Engineer: What is the target?

Analyst: Primosomal replication protein N from Chitinibacteraceae, possibly just one domain of it. The site spans several strands and loops and part of a helix.

Engineer: The target sequence is: MTKSNRVLLYGTLIEKQTLRVTPAGIPVLELVVLHESEQLENDTPRRVTLEAPARASGPVAEALSKLQIGQELKVAGFLVSMGQKFRRRLVLHIEQYELLN

The starting antibody Fv is: VH: QVQLVQSGGGVVQPRRSLRLSCAASGFTISDSVIHWVRQAPGKGLEWVAVIYANGNKKYYADSVKGRFTVSRDNSKNTLYLQMNSLRAEDTSVYYCAREEVTEDDDYYYATGLGTWGQGTLVTVSS VL: QPVLTQPPSASGSPGQRVTISCSGSSSNIGKYGVNWYQQLPGTAPKLLIYSDNKRSSGVPDRFSGSKSGTSASLAISGLQSEDEAVYYCAAYDFSGGPRLVFGGGTKLTVL

The predicted pose of the binder on its target:
């Protein structure tokens, strides 16, 4: 049985770093996705704004690195911590994305 | 002291084979990213091959793919470059080089070739 | 042929500043960090600069690196006679897997 950890987020690419390479030869991209929406909370509209730190690896990282700042996209993945020292600092690990023109 | 000591070069006829050795001291070869880079006489550096840490992923330049093979022997802490079907254009000084690894928030990244062997001349001549 | 383009030579007088350019593409310098290597005559190359502008351990601060788009530059200020060497730029390029690509090298002469 697999414990679920899935996030789907619509947003805009507002930051990306230069690709880096792990000792296993895997490219990694660090980026930020801006999300803005209205959500219903107890049947009342609530404005939601967040800037999600995100990370991608492998072919997805290469592909995302080509995108221009300002690109609208849908990202899917799972939450991880920034690292063992910073377990409360969350990062969205992107597995898949879809461009929204 | 971190070192790479190379051996195995020499003069060899075309279409023959040669194996180069690259022995590591001061670090563990199996945990390291090691590249082979060659330099023809009077010419620039040319990337040849890499073996990555974990899982032994290997990649080769198009000019050597199918003819050269990287391997390692963890018990001897030594990397090998097996060169088959040698051609005159393979004549070069061959370097093995370790990529430096830096840590950033518990992630590890390769950042450049910081440790180089002394180089081994391979001459392919009829 | 080298994937990255460098001028074949450069020169300067002691105390002057020289720059060495490196031109690549969106598949290498445009995505990945640039490294610079110094090769003194008869020796193996030495890592000088990594990640565009960071000096390797023991490298004097008169060496500096920069990058804009798909082009990079190595600057050497306060030029000294021991700086006479060949300088190579390099970067990752994942066209066909995780590969390194080098420039053709720039021979620096100190006049």
């Amino acid at each position: 049985m697999t414990k679920s950890n899935r996030v789907l987020l619509y947003g805009t690419l507002i930051e990306k770093q230069t690709l880096r390479v792990t000792p296993a030869g895997i490219p990694v991209l660090e980026l930020v996705v801006l999300h803005e929406s209205e959500q219903l909370e107890n049947d009342t509209p609530r404005r939601v704004t967040l800037e999600a730190p995100a990370r991608a690896s492998g072919p997805v990282a290469e592909a995302l690195s080509k995108l221009q700042i300002g690109q609208e996209l849908k990202v899917a993945g799972f939450l991880v911590s920034m690292g063992q020292k910073f377990r409360r600092r969350l990062v969205l690990h992107i597995e898949q994305y879809e461009l929204l023109n | 002291q971190v070192q790479l000591v190379q051996s195995g070069g020499g003069v060899v006829q075309p279409r023959r084979s040669l194996r180069l050795s690259c022995a590591a001291s001061g670090f563990t070869i199996s945990d390291s990213v090691i590249h082979w880079v060659r330099q023809a006489p009077g010419k620039g550096l040319e990337w040849v091959a890499v073996i990555y840490a974990n899982g032994n992923k290997k990649y080769y330049a198009d000019s050597v793919k199918g003819r050269f093979t990287v391997s390692r022997d963890n018990s001897k802490n030594t990397l090998y470059l097996q060169m088959n079907s040698l051609r005159a254009e393979d004549t070069s000084v061959y370097y093995c080089a370790r990529e430096e690894v830096t840590e950033d928030d518990d992630y590890y990244y390769a950042t450049g070739l910081g440790t180089w062997g002394q180089g081994t001349l391979v001459t392919v001549s009829s | 042929q080298p994937v990255l383009t460098q001028p074949p030579s450069a020169s300067g007088s002691p105390g002057q500043r020289v720059t060495i350019s490196c031109s690549g593409s969106s598949s290498n310098i445009g995505k990945y960090g640039v490294n610079w290597y110094q090769q003194l005559p008869g020796t193996a190359p030495k890592l000088l600069i990594y990640s565009d502008n960071k000096r390797s351990s023991g490298v004097p601060d008169r060496f500096s690196g920069s990058k804009s788009g798909t082009s990079a530059s190595l600057a050497i200020s306060g030029l000294q006679s021991e700086d006479e060497a060949v300088y190579y730029c390099a970067a990752y390029d994942f066209s066909g897997g995780p590969r390194l690509v080098f420039g053709g090298g720039t021979k620096l002469t100190v006049l």

How should I read the results?

Analyst: Every structure and outcome is a computer prediction, with no laboratory measurement behind it. Numbering runs sequentially along each chain. Binder residues are marked VH or VL, and the rest belong to the target.

Engineer: Take VH D106T/Y109I. In CDR-H3, VH Asp106 rests against Gly83 and Gln84 and hydrogen-bonds to the backbone of Gln84 and Lys85. VH Tyr109 lies on Arg20 and Val28 and hydrogen-bonds to Glu30. Does this pair undermine the working design?

Analyst: Yes, predicted binding falls sharply. No reliable pose emerges, so the damage cannot be assigned to either change.

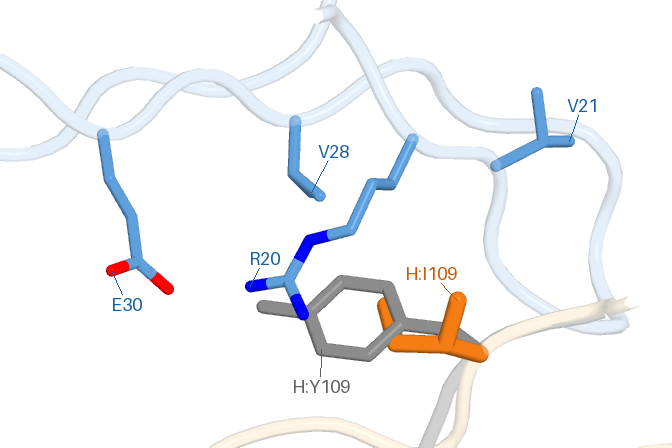
VH Y109I near Arg20, Val21, Val28 and Glu30, with the old side chain gray, the new one orange and target residues blue. Only one of the repeated predictions is pictured each time, with dashes for its possible hydrogen bonds; only those that persist from model to model count as bonds in the text.

Engineer: Could VH Y109P alone, replacing that ring over Arg20 and Val28, give a tighter hold?

Analyst: No, a much looser predicted hold. Proline touches only Arg20, and VH Asp104 loses its salt bridge to that arginine, though VH Asp105 gains one to Arg55. Proline probably covers too little surface and may distort the loop.

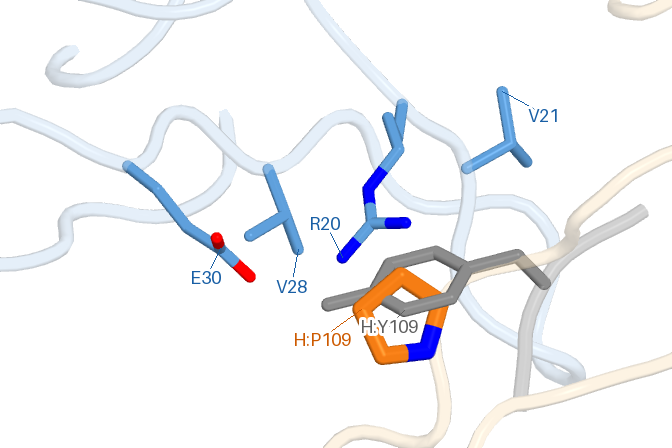
VH Y109P beside Arg20, Val21, Val28 and Glu30.

Engineer: VH Tyr52 in CDR-H2 covers Pro23, Ala24 and Gly25. What's VH Y52L likely to do to binding?

Analyst: Likely diminish it greatly. Leucine misses Gly25, the pose shifts, and VH Ala53 loses its backbone hydrogen bond to Pro23. This turn in the target seems to need a broad, flat partner.

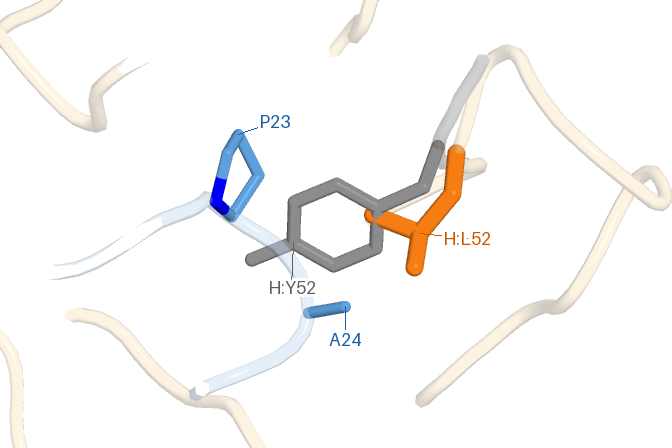
VH Y52L at Pro23 and Ala24, with the old binder overlaid on the new pose.

Engineer: Consider VH D106Y with VL Y92H. The aspartate holds the Gln84 and Lys85 backbone, and VL Tyr92 in CDR-L3 touches Val21. Should these be avoided?

Analyst: Yes, predicted binding drops. VL His92 still meets Val21, but VH Tyr106 lies against Arg55 without the backbone bonds. Losing them is a plausible cause, though neither change is isolated.

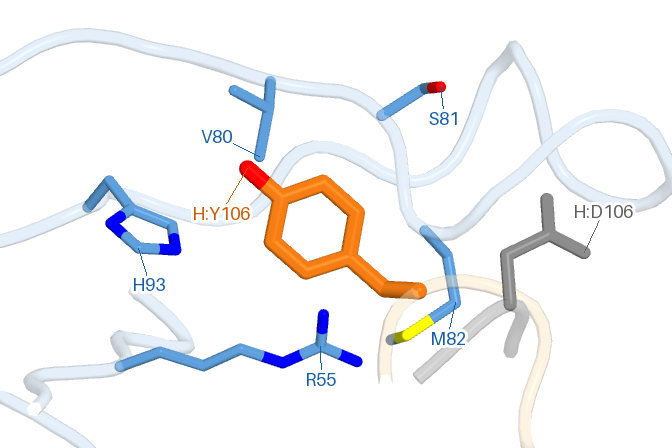
VH D106Y near Arg55, Val80, Ser81, Met82 and His93, with the old binder overlaid on the new pose.

Engineer: Next is VH D104S with VL Y32P/Y92T. VH Asp104 pairs with Arg20, close to the like-charged Glu30. VL Tyr32 in CDR-L1 covers Leu19 and Val21 and hydrogen-bonds to Glu62, while VL Tyr92 touches Val21. Stronger or weaker?

Analyst: Far weaker in the prediction, with no dependable pose. Removing a charge partner and two rings together may strip away too much support.

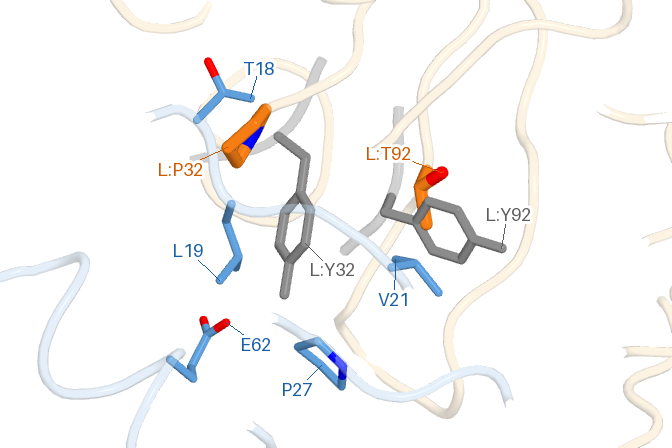
VL Y32P/Y92T near Thr18, Leu19, Val21, Pro27 and Glu62.

Engineer: VH Tyr108 touches Pro23, VH Tyr109 meets Arg20, Val28 and Glu30, and VH Ala110 bonds backbone to backbone with Val21. Is VH Y108L/Y109Q/A110Y neutral?

Analyst: No, it is predicted to be very detrimental, and the binder cannot be placed with confidence. Rebuilding three consecutive residues may disrupt the stretch that pairs with the target's strand.

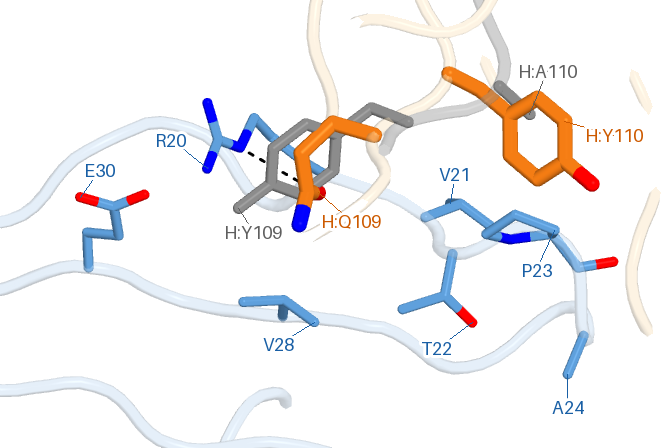
VH Y109Q/A110Y beside the Arg20 to Ala24 stretch, Val28 and Glu30.

Engineer: VL Lys31 contacts Leu19, including a backbone hydrogen bond, and forms a salt bridge with Glu62, but sits against the like-charged Lys66. Does VL K31E undermine the working design?

Analyst: No, predicted binding keeps pace. Glutamate retains the Leu19 contacts, hydrogen-bonds to Ser65 and pairs with Lys66, but now lies near Glu62. Either charge apparently meets one attraction and one repulsion. The lysine stays.

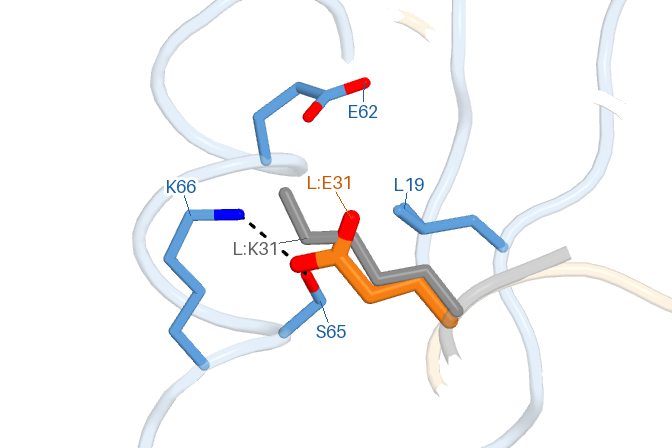
VL K31E among Leu19, Glu62, Ser65 and Lys66.

Engineer: VH Asp106 holds the Gln84 loop, VH Tyr107 leans on and hydrogen-bonds to Arg55, and VH Tyr109 reaches Arg20, Val28 and Glu30. Could VH D106E/Y107W/Y109D tighten the hold?

Analyst: No, the modelled hold is much looser, without a credible pose. An aspartate at VH 109 would cover little and could repel Glu30, but the other changes may contribute.

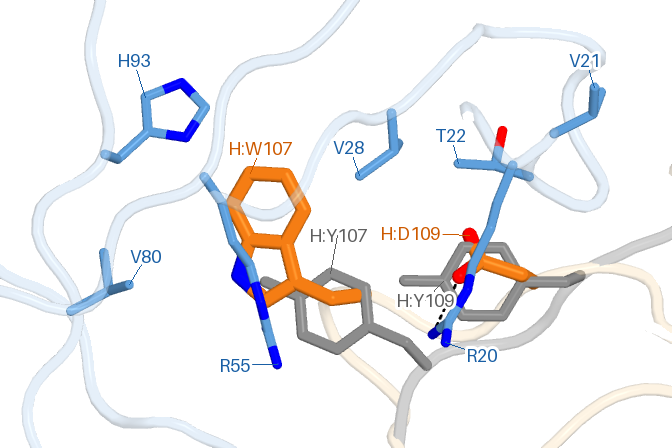
VH Y107W/Y109D near Arg20, Val21, Thr22, Val28, Arg55, Val80 and His93.

Engineer: VH Tyr108 touches only Pro23. What's VH Y108K likely to do to binding?

Analyst: Likely nothing. Lysine also reaches Pro23, so its hydrocarbon stem may substitute adequately for the ring. The change is not carried forward.

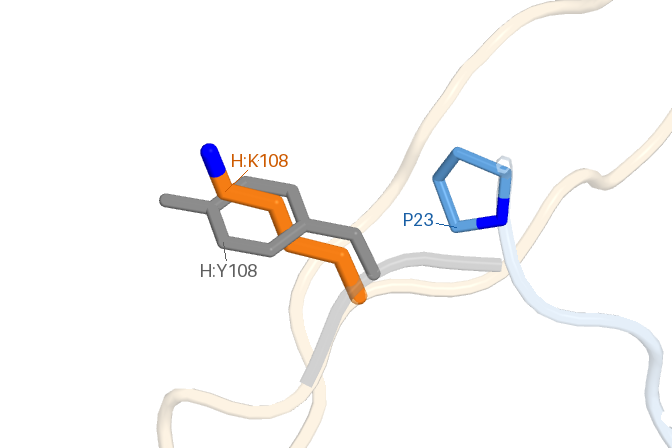
VH Y108K next to Pro23.

Engineer: Now VH Y52K/Y107F with VL Y32F. These tyrosines respectively meet Pro23 through Gly25, Arg55, and Leu19, Val21 and Glu62. Should the combination be avoided?

Analyst: Yes, predicted binding drops steeply, leaving no trustworthy pose. Losing the VH 52 ring is a suspect, given the leucine result, but the hydroxyls that bond to Arg55 and Glu62 also disappear.

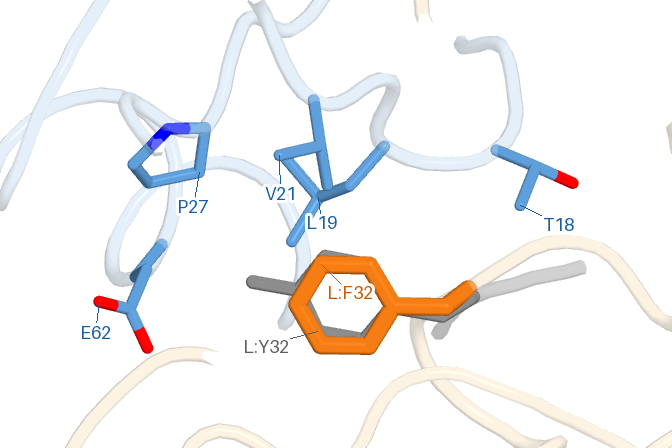
VL Y32F near Thr18, Leu19, Val21, Pro27 and Glu62.

Engineer: VH Ala53 touches Pro23 and bonds to its backbone, and VH Tyr109 lies on Arg20 and Val28 while bonding to Glu30. Is VH A53T/Y109F stronger or weaker?

Analyst: Neither; predicted binding is about equal, so neither change is kept. Threonine adds a hydrogen bond to the Pro23 backbone. Phenylalanine preserves the packing but loses the Glu30 bond. The ring seems more important than its hydroxyl, although the two changes could offset each other.

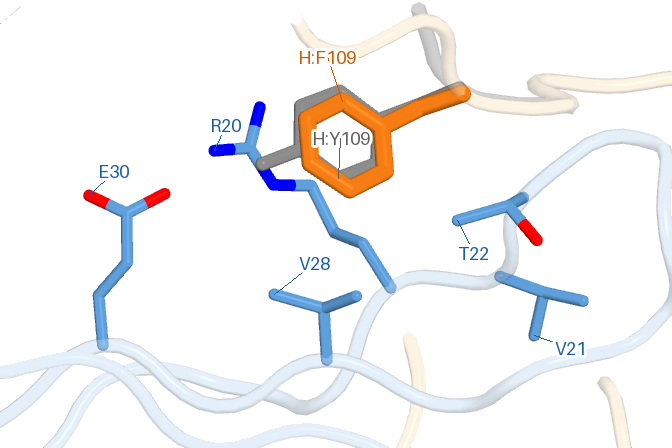
VH Y109F beside Arg20, Val21, Thr22, Val28 and Glu30.

Engineer: VH Asp105 rests on Met82. Is VH D105Y neutral?

Analyst: Yes, neutral as modelled. Tyrosine reaches both Met82 and Phe86, and the contacts don't explain why this brings no gain. The aspartate remains.

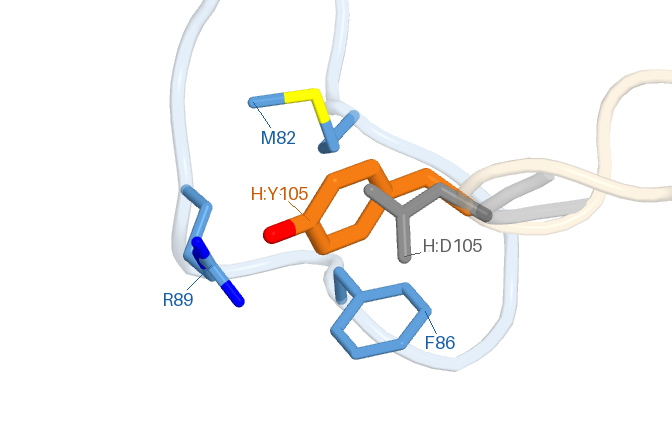
VH D105Y near Met82, Phe86 and Arg89.

Engineer: VL Tyr32 covers Leu19 and Val21 and bonds to Glu62. Does VL Y32R undermine the working design?

Analyst: Yes, severely in the prediction, which finds no convincing pose. Arginine might pair with Glu62, but a flexible, charged side chain is probably a poor cover for the two hydrophobic residues.

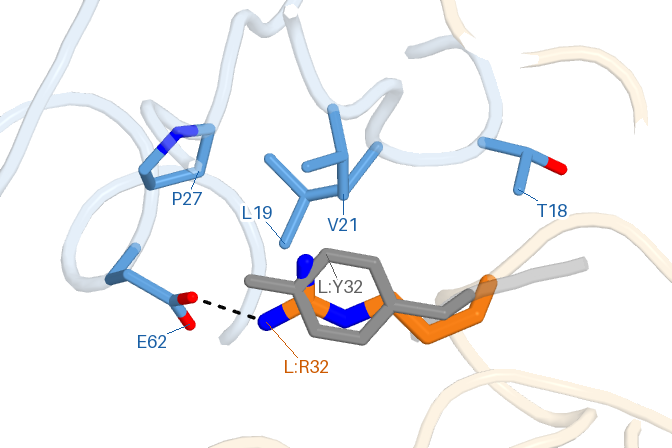
VL Y32R near Thr18, Leu19, Val21, Pro27 and Glu62.

Engineer: VH Tyr52 spans Pro23 through Gly25, and VH Tyr109 meets Arg20, Val28 and Glu30. Could VH Y52F/Y109W give a tighter hold?

Analyst: Yes, a tighter predicted hold, and this becomes the working design. Phenylalanine covers the same turn. Tryptophan keeps Arg20 and Val28 and adds Thr22, without the Glu30 bond. VH Asp104 also no longer crowds Glu30, while VH Asp105 leaves Met82. Wider aromatic coverage and less repulsion may help, but neither change can take sole credit.

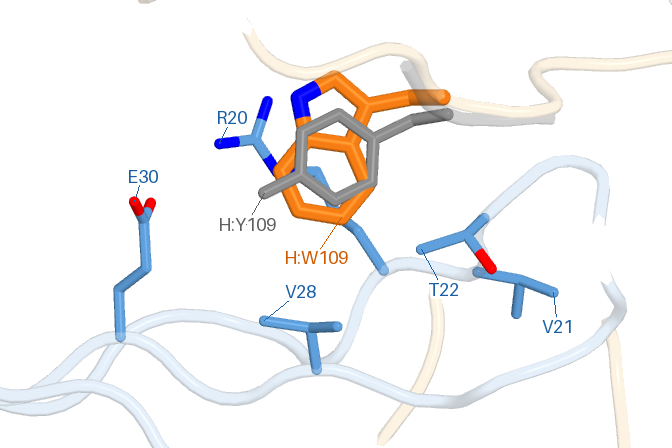
VH Y109W beside Arg20, Val21, Thr22, Val28 and Glu30.

Engineer: In that design, VH Ala110 makes just its backbone bond with Val21. What's VH A110L likely to do to binding?

Analyst: Likely enhance it, so it joins the working design. Leucine preserves the bond and nestles against Val21, Thr22 and Pro23, although VH Val101 loses touch with Pro23. It seems to fill a largely nonpolar space that alanine leaves open.

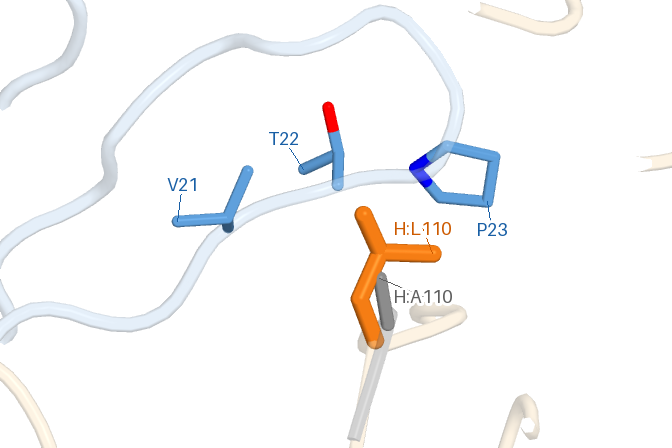
VH A110L against Val21, Thr22 and Pro23.

Engineer: Consider VH N54E/Y107E with VL Y92W. VH Asn54 only grazes Ala24, VH Tyr107 leans on Arg55, and VL Tyr92 touches Val21. Should these be avoided?

Analyst: No, they boost predicted binding, and all three are kept. VH Glu107 forms a salt bridge with Arg55, VL Trp92 stays on Val21, and VH Glu54 has no lasting target contact. The new charge pair is a plausible reason, though the larger ring may contribute too.

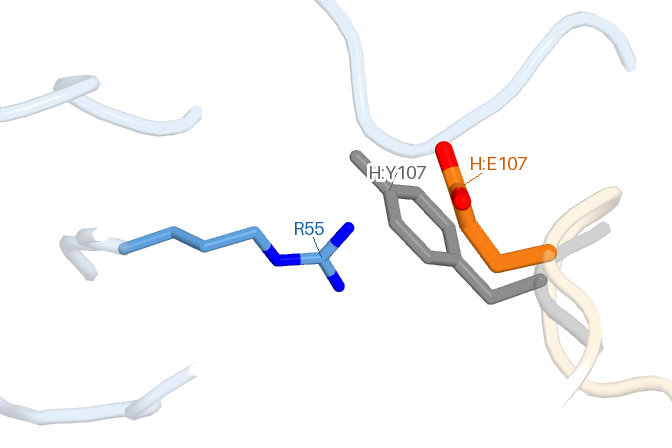
VH Y107E facing Arg55.

Engineer: VH Ala53 still touches Pro23 and bonds to its backbone. Is VH A53V stronger or weaker?

Analyst: Neither; about equal in the prediction, so alanine stays. Valine makes the same contacts, suggesting that the backbone bond matters more than a little extra bulk.

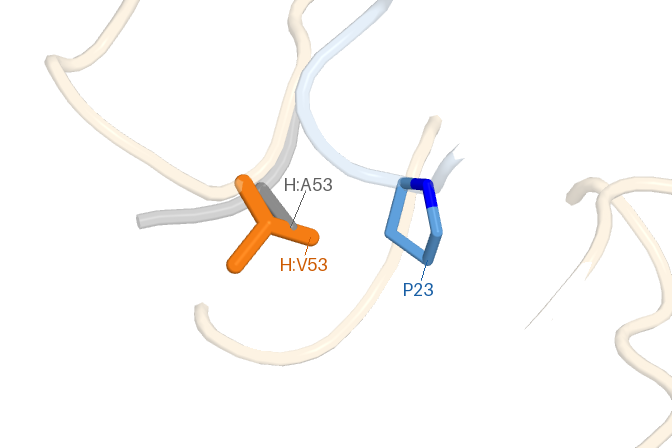
VH A53V next to Pro23.

Engineer: Which design is best overall?

Analyst: The one carrying VH Y52F/N54E/Y107E/Y109W/A110L and VL Y92W. Its modelled interface is confident, and its predicted binding is far better than the start's.

Its sequence is: VH: QVQLVQSGGGVVQPRRSLRLSCAASGFTISDSVIHWVRQAPGKGLEWVAVIFAEGNKKYYADSVKGRFTVSRDNSKNTLYLQMNSLRAEDTSVYYCAREEVTEDDDEYWLTGLGTWGQGTLVTVSS VL: QPVLTQPPSASGSPGQRVTISCSGSSSNIGKYGVNWYQQLPGTAPKLLIYSDNKRSSGVPDRFSGSKSGTSASLAISGLQSEDEAVYYCAAWDFSGGPRLVFGGGTKLTVL

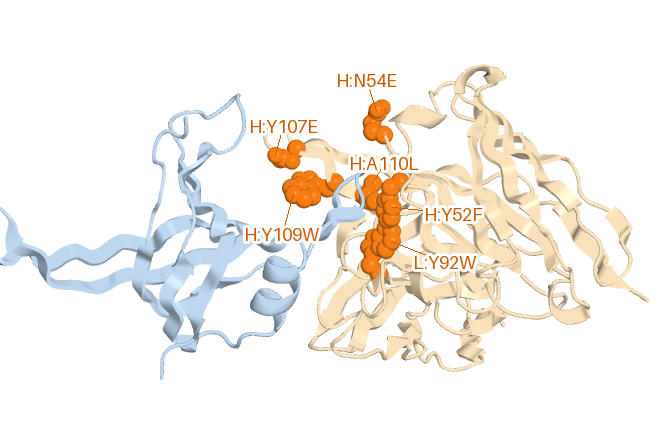
The whole final complex, with the target pale blue, the binder pale orange and side chains that differ from the start as orange spheres.

Engineer: So what does this target want from a binder?

Analyst: The predictions favor close coverage of Leu19 through Gly25, with backbone bonds from VL 31, VH 110 and VH 53. They favor aromatic rings at VH 52 and VH 109, tyrosine at VL 32 and leucine at VH 110. In the best design, VL Trp92 and VL Phe94 also cover Val21. Around this core, acidic residues at VH 104, 107 and 106 meet Arg20, Arg55 and the Gln84 and Lys85 backbone respectively, though their individual worth is not isolated.

VL 31 and VH 53, 105 and 108 tolerate the substitutions tried. The predictions argue against trading the rings at VH 52, VH 109 or VL 32 for smaller or charged side chains, and suggest caution in replacing VH Asp106.